# A nanobody against the sulfurtransferase TusD

Our target was TusD, a sulfurtransferase from Alteromonadaceae. The site combined helices, short stretches of strand and the loops between them, mixing nonpolar patches with acidic side chains. Every structure and binding effect we will discuss was computed, and none was measured at the bench.

Target sequence: MATFGLLVTHAPFEQQHAFTAYRFALSALALGHEIKGVFFYQAGVQNANSYQAGHSDEFNVHQAWVELSAQHGIPLNVCVTAANRRGVINAQDAKDNDRQGFNLTEPFIEVGLGDLVQLSQVSDRVIQF

Starting nanobody: QVQLVESGGALVQPGGSLRLSCAASGFTFKDYLMRWYRQAPGKEREWVAAIFNRYNVATYEDSVKGRFTISRDDARNTVYLQMNSLKPEDTAVYYCAAVDLAKIHNFLRRGEEEHWGQGTQVTVSS

The two are predicted to dock like this:
Amino acid sequence: MATFGLLVTHAPFEQQHAFTAYRFALSALALGHEIKGVFFYQAGVQNANSYQAGHSDEFNVHQAWVELSAQHGIPLNVCVTAANRRGVINAQDAKDNDRQGFNLTEPFIEVGLGDLVQLSQVSDRVIQF
Amino acid sequence: QVQLVESGGALVQPGGSLRLSCAASGFTFKDYLMRWYRQAPGKEREWVAAIFNRYNVATYEDSVKGRFTISRDDARNTVYLQMNSLKPEDTAVYYCAAVDLAKIHNFLRRGEEEHWGQGTQVTVSS
């Protein structure tokens, strides 16, 4: 058994990198490995955006992360600076900036880059996607 | 200490309905991920449904979507699993589980205990 952290830096709708990270997590778990957490950075913060509309025949990577976290208790940590810069905001950020809505909710939470350092300290491997 | 007690398991006919309850004590309910698992004879335990507490985000395993509904009552510290259109393949022992979301997000303490109930038997047979 090995432990992995996942660093996701790509949006779910532009390239296959986020989907590949999700598939890696599924395969690792099926083989008895542990996923310590997922850190969403740069464009990857868009994986946390609950407002993304998709066509009914497209794979919903956002929902896939939600289900993975619900099933396995995997942390989904989102870089706060990258998220806010890209319009991915939680309820408190929306209130602080007089916005009428928010699109980041549990299981995703906003964190600083120190959480990525912690993820690397507790994981045998951190894999970037 | 966290304690979980499932109830409501019974023998039902195919197509019937049943509501399971999981009474929780020893924690602040809204900060937890609450889950239902099931284990059929000779099979591994499998995830069925989960609910994240703050915004009531619920998710389901594919084979139960549309038939099962997870919900909660914060005042009673109880999670429910409403099971409709029951099939023989739903026969299993059903377990409630709880994980503290705050502890999950602390990577230095990651791997804290998941809390489990003792299970309640559901049998779907004509």

Numbering runs sequentially along each chain, without an antibody scheme. Initially, the nanobody's CDR2 loop lay against target E106 and P107, its CDR3 reached across target P75 and N77, and its framework met target E67 and Q71. Each design mutated the best nanobody so far, which we will call the template.

## 1. L101W

Once L101W was introduced in CDR3, the nanobody was predicted to bind more tightly. The leucine had made no steady contact, whereas tryptophan rested against target G73 and P107, its larger ring probably bridging a gap. This design became the template.

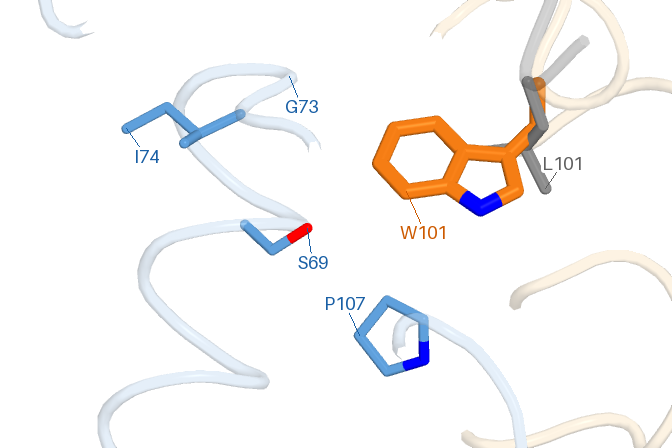
L101W beside target G73 and P107, with the old side chain gray, the new one orange and target residues blue. In every panel, a dashed line is a polar contact in that particular model; the discussion ignores those that don't recur across predictions.

## 2. Y55S/H105G

Relative to the template, Y55S/H105G made the modelled interaction far weaker. In CDR2, Y55 had covered target F102, T105 and E106, while serine only grazed the last two. In CDR3, glycine bonded to target N77 through its backbone but lost histidine's packing against P75 and I109. Either loss could have mattered, and neither mutation was kept.

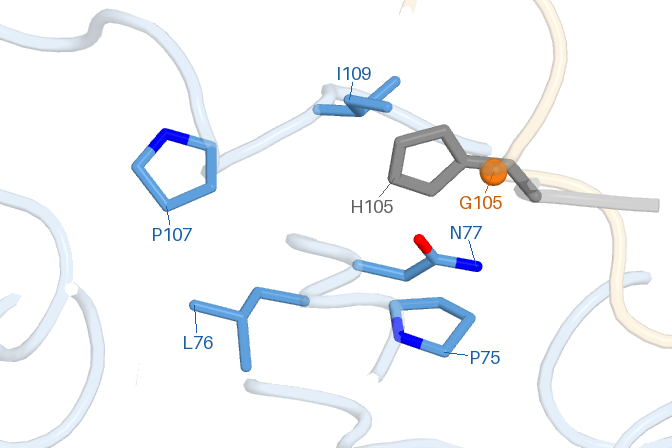
H105G near target P75, N77 and I109.

## 3. R54N/H105K

Next came R54N/H105K, with essentially no predicted consequence for complex formation. In CDR2, asparagine preserved the backbone hydrogen bond to target E106. Lysine still met target I109, though not P75 or N77, so those histidine contacts seemed dispensable. The template stayed.

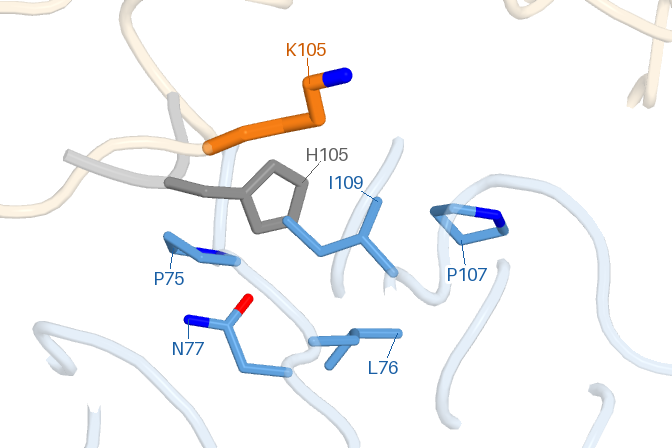
H105K beside target P75, N77 and I109.

## 4. F52T

In the F52T variant, computed binding was far weaker than in the template. This CDR2 phenylalanine had nestled against target A70, E106 and P107, and with threonine the nanobody could not be placed reliably. A small polar side chain presumably could not span helix and loop as the ring had.

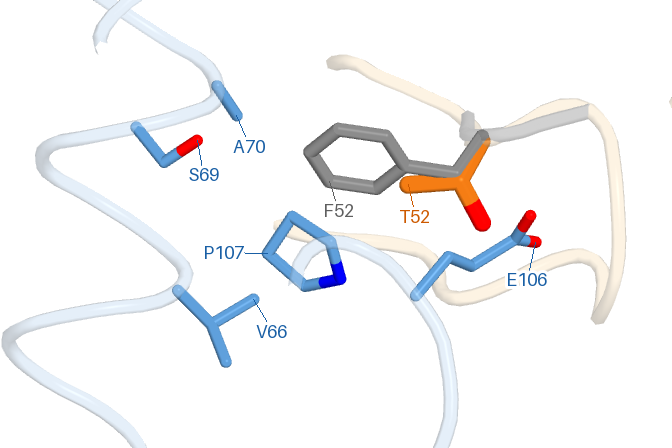
F52T overlaid on the template's pose, with target A70, E106 and P107.

## 5. A50L/Y55K

Benchmarked against the template, A50L/Y55K ranked far lower for predicted binding. In CDR2, A50 had just brushed target A70, and Y55 had lain along target F102, T105 and E106. No dependable pose emerged, so crowding by leucine and loss of the aromatic ring both remained possible causes.

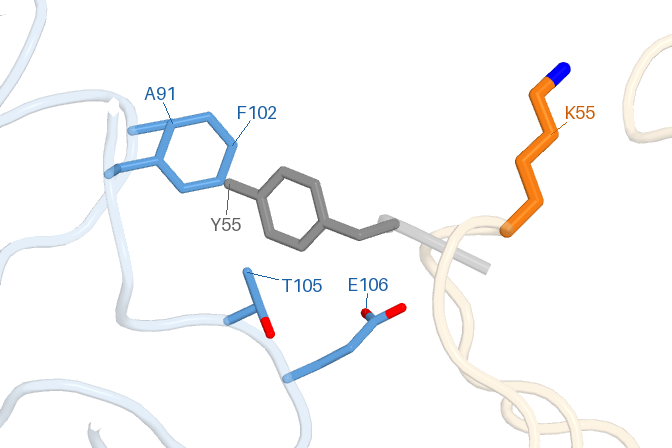
Y55K overlaid on the template's pose, with target F102, T105 and E106.

## 6. H105W/E112Q

The CDR3 pair H105W/E112Q roughly matched the template in predicted affinity and was not kept. Like lysine earlier, tryptophan held on to target I109 while giving up P75 and N77. Binder position 112 made no lasting contact, charged or neutral.

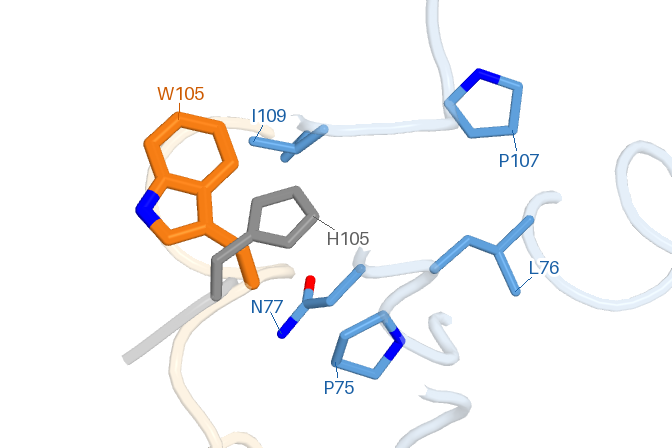
H105W near target P75, N77 and I109.

## 7. N53H/R54W

With N53H/R54W in CDR2, the nanobody became a weaker binder in the prediction. Both positions retained their backbone hydrogen bonds to target E106, so the contacts did not explain the decline.

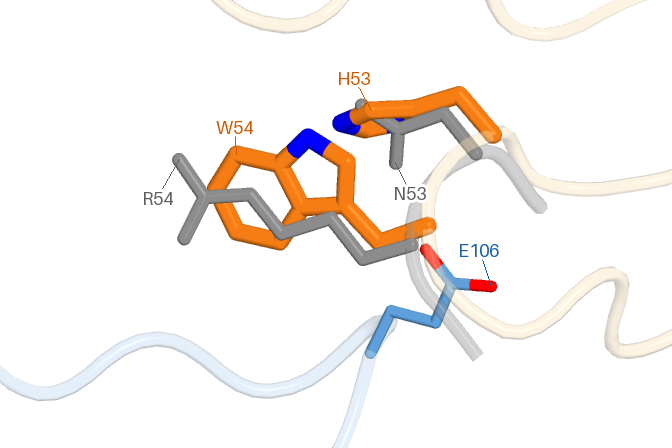
N53H and R54W beside target E106.

## 8. W101N/L108Y

Compared with the template, W101N/L108Y weakened the computed interaction sharply. In CDR3, W101 had leaned on target G73 and P107, while L108 had only skimmed target Q118 and V122. The variant's placement was uncertain. Losing the tryptophan ring was a plausible cause, although the tyrosine may have contributed.

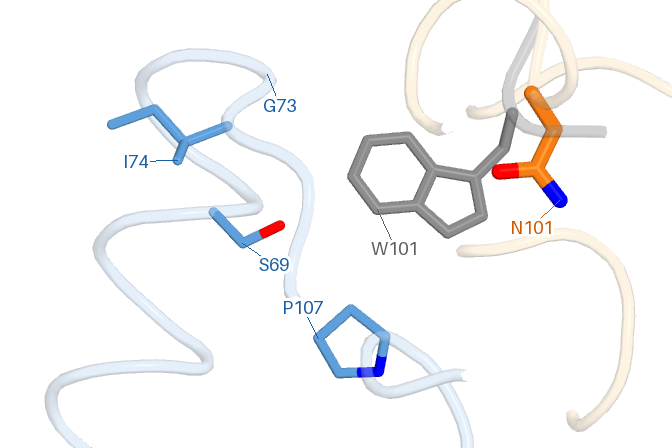
W101N near target G73 and P107.

## 9. F52N/N106Q

For F52N/N106Q, the predicted consequence for complex formation was a large loss. Binder N106, in CDR3, had scarcely reached target Q118, whereas F52 had joined target A70 to the E106 region. No reliable pose was found. The earlier threonine result made position 52 the likelier cause, without clearing N106Q.

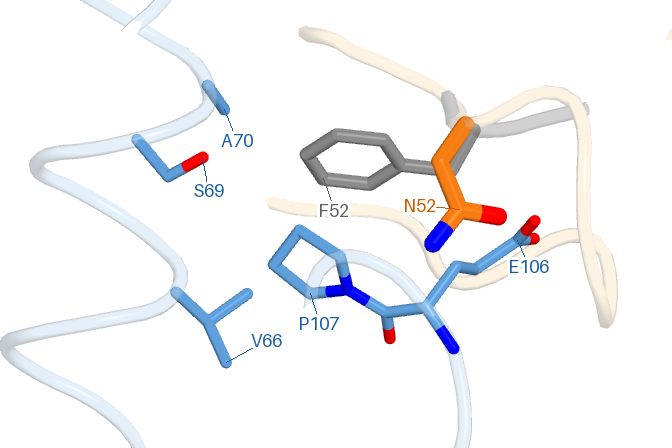
F52N overlaid on the template's pose, with target A70, E106 and P107.

## 10. F52S

In the F52S variant, binding was expected to be far weaker than in the template. Serine removed the ring that had covered target A70, E106 and P107, and again the complex could not be modelled confidently. All three polar replacements suggested a need for nonpolar bulk here.

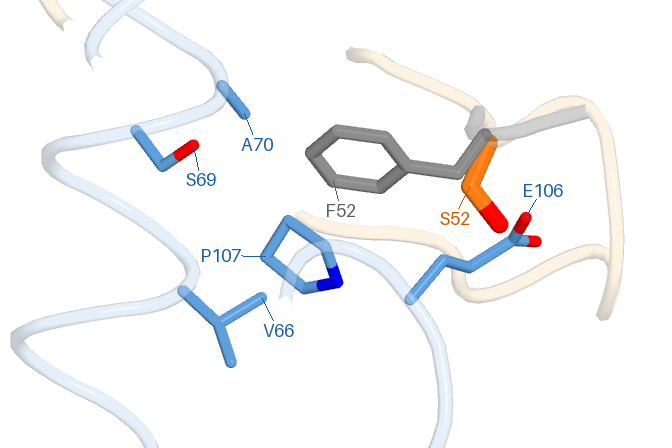
F52S overlaid on the template's pose, with target A70, E106 and P107.

## 11. N53V

Set against the template, N53V ranked far higher for predicted binding. Notice that valine itself made no steady contact. The backbone hydrogen bonds from binder positions 53 through 56 to target E106 disappeared, and binder R54 instead packed against that glutamate and formed a salt bridge with it. Binder W101 also reached target I74. Valine apparently reshaped CDR2 so that opposite charges could pair, and this design became the template.

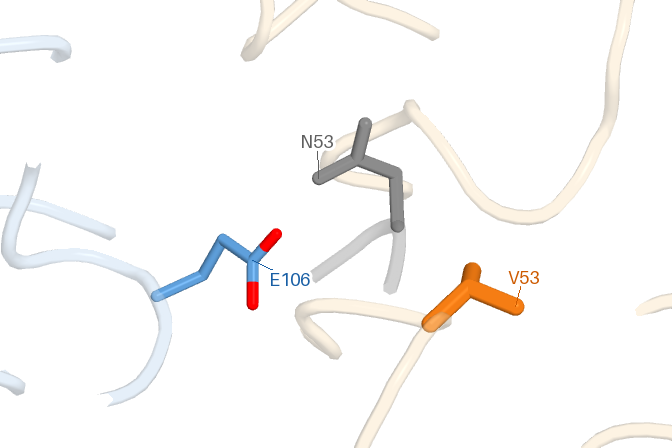
N53V beside target E106.

## 12. N56G/V99L

The pair N56G/V99L outperformed the template in computed binding and replaced it. Position 56 in CDR2 had no stable contact before or after, leucine in CDR3 lightly touched target G73, and binder Y55 stopped packing against target E106. These changes hardly explained the gain, and neither mutation could be credited alone.

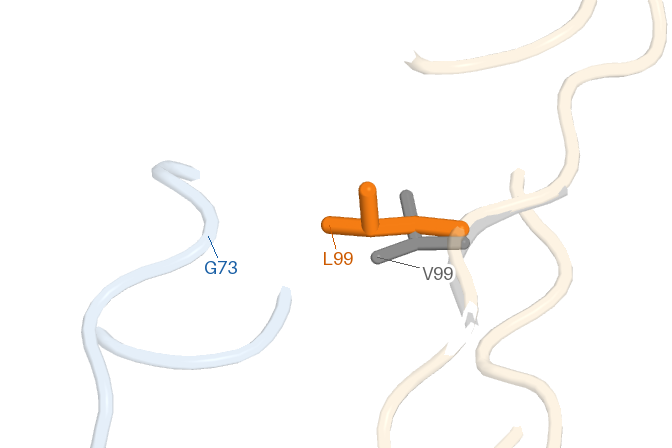
V99L near target G73.

## 13. Y55R

Once Y55R was introduced, the nanobody was predicted to bind more weakly. Arginine kept target T105 and engaged E106, but left F102. Meanwhile, binder R54 lost its packing and salt bridge with E106. A second positive side chain may have disturbed that pairing, and the template kept tyrosine.

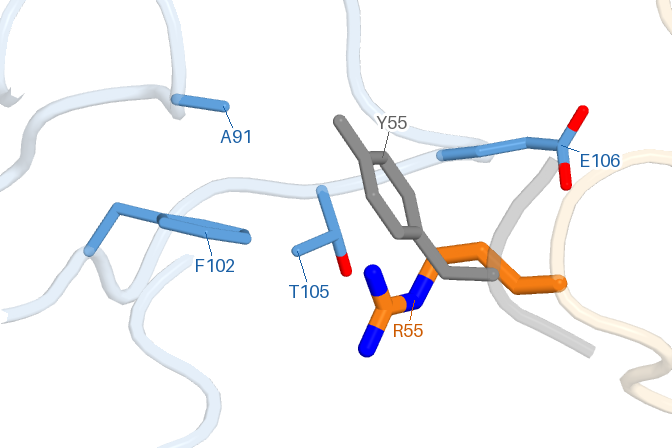
Y55R beside target F102, T105 and E106.

## 14. L108V

Relative to the template, L108V made the modelled interaction far weaker. Leucine had rested against target Q118, and valine made no steady contact. That difference alone hardly explained so large a drop; perhaps branching next to the backbone disturbed CDR3.

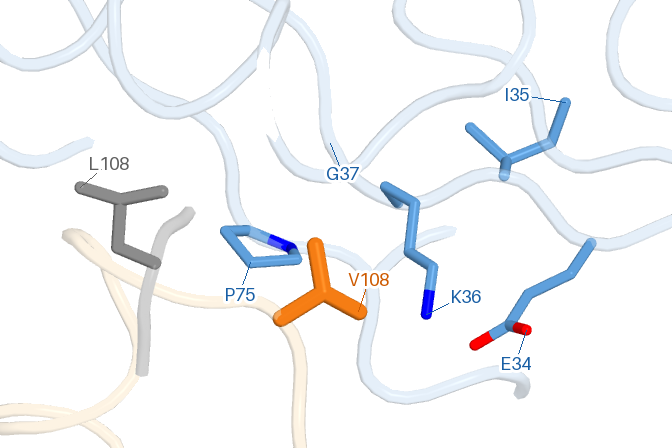
L108V with the template overlaid on the new pose, near target K36, G37 and P75.

## 15. W101F

For W101F, the computed effect on complex formation was a large loss. Tryptophan had by now contacted target G73, I74, P75, E106, P107 and I109, and hydrogen-bonded to the P107 backbone. Phenylalanine retained only the packing against P107. Both the breadth of the indole and its NH donor probably mattered.

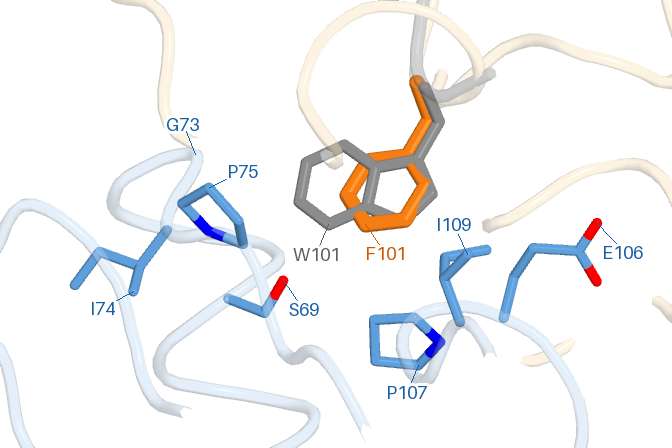
W101F among target G73, I74, P75, E106, P107 and I109.

## 16. R110K

In the R110K variant, predicted binding was about as strong as in the template. Neither side chain at this CDR3 position engaged the target steadily, and the charge was conserved. The template kept arginine.

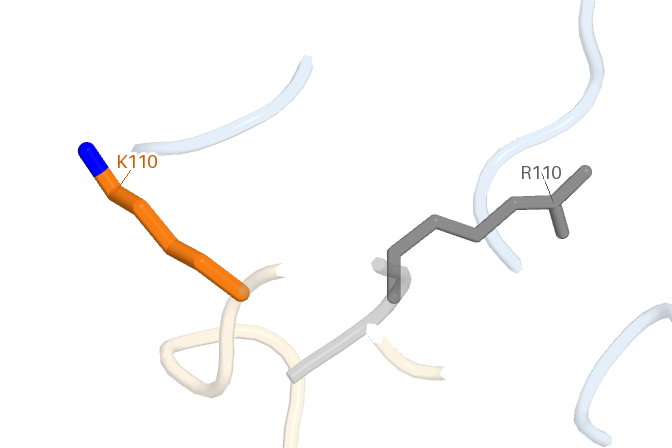
R110K with the template overlaid on the new pose and no target residue near enough to draw.

## 17. D100L/W101F

Benchmarked against the template, D100L/W101F ranked lower for predicted binding. Phenylalanine met only target E106 and P107, and binder R35 lost its hydrogen bond to the target Q71 backbone. The drop was milder than with W101F alone, so D100L may have compensated indirectly, although this CDR3 position made no steady contact either way.

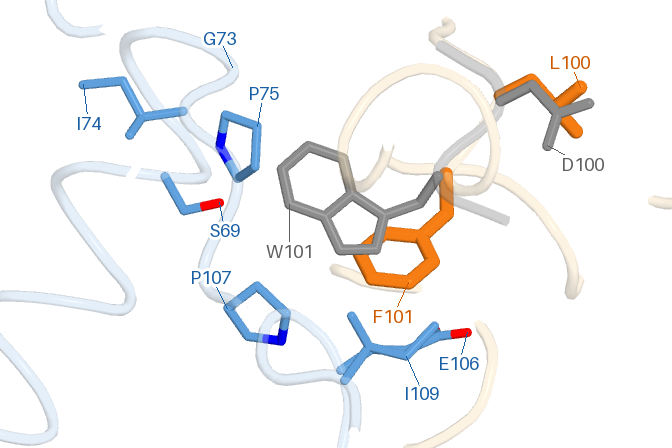
D100L and W101F near target G73, E106 and P107.

## 18. L108N

L108N roughly matched the template in computed affinity and was not adopted. Asparagine only brushed target Q118, where leucine had packed. That contact therefore seemed optional, consistent with valine's penalty arising from its shape.

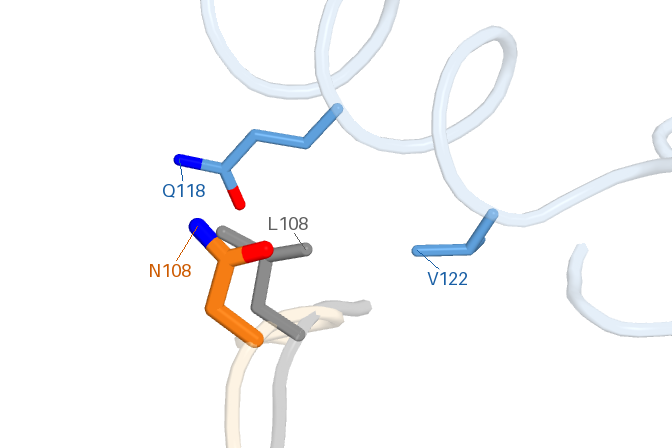
L108N beside target Q118 and V122.

## What this target wants from a binder

The best overall was design 12, carrying N53V/N56G/V99L/L101W. Its predicted binding was far better than the starting nanobody's, and its interface was modelled with confidence.

Final sequence: QVQLVESGGALVQPGGSLRLSCAASGFTFKDYLMRWYRQAPGKEREWVAAIFVRYGVATYEDSVKGRFTISRDDARNTVYLQMNSLKPEDTAVYYCAALDWAKIHNFLRRGEEEHWGQGTQVTVSS

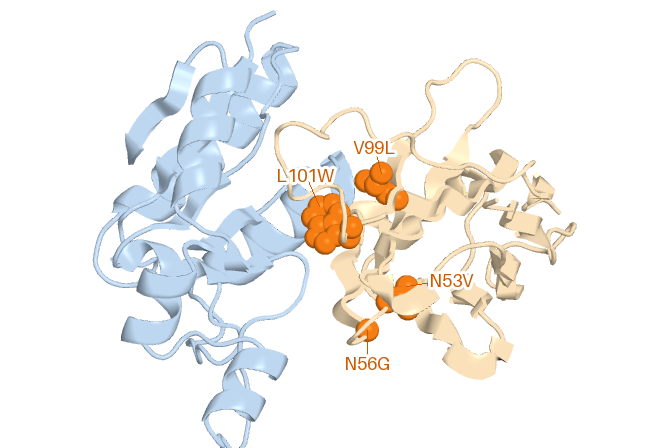
The final complex, with the target pale blue, the nanobody pale orange and side chains differing from the start as orange spheres.

The predictions favored two aromatic anchors on the binder: phenylalanine at 52, against target A70, E106 and P107, and tryptophan at 101, between the target's G73 and P107 loops. In CDR2, they favored valine at 53, with R54 paired to target E106 and Y55 lying on target F102 and T105. Binder G56 and L99 were supported only as a pair.

Around this core, binder F107 covered target P75, L119 and their neighbors, while binder L33, R35, W47, T59 and K65 met the target helix bearing E67, A70 and Q71, although none of these was varied. Binder position 105 appeared to accept lysine or tryptophan, both still reaching target I109.

The predictions argued against small polar residues at binder position 52, arginine at 55, valine at 108, and shrinking the tryptophan at 101, even to another aromatic.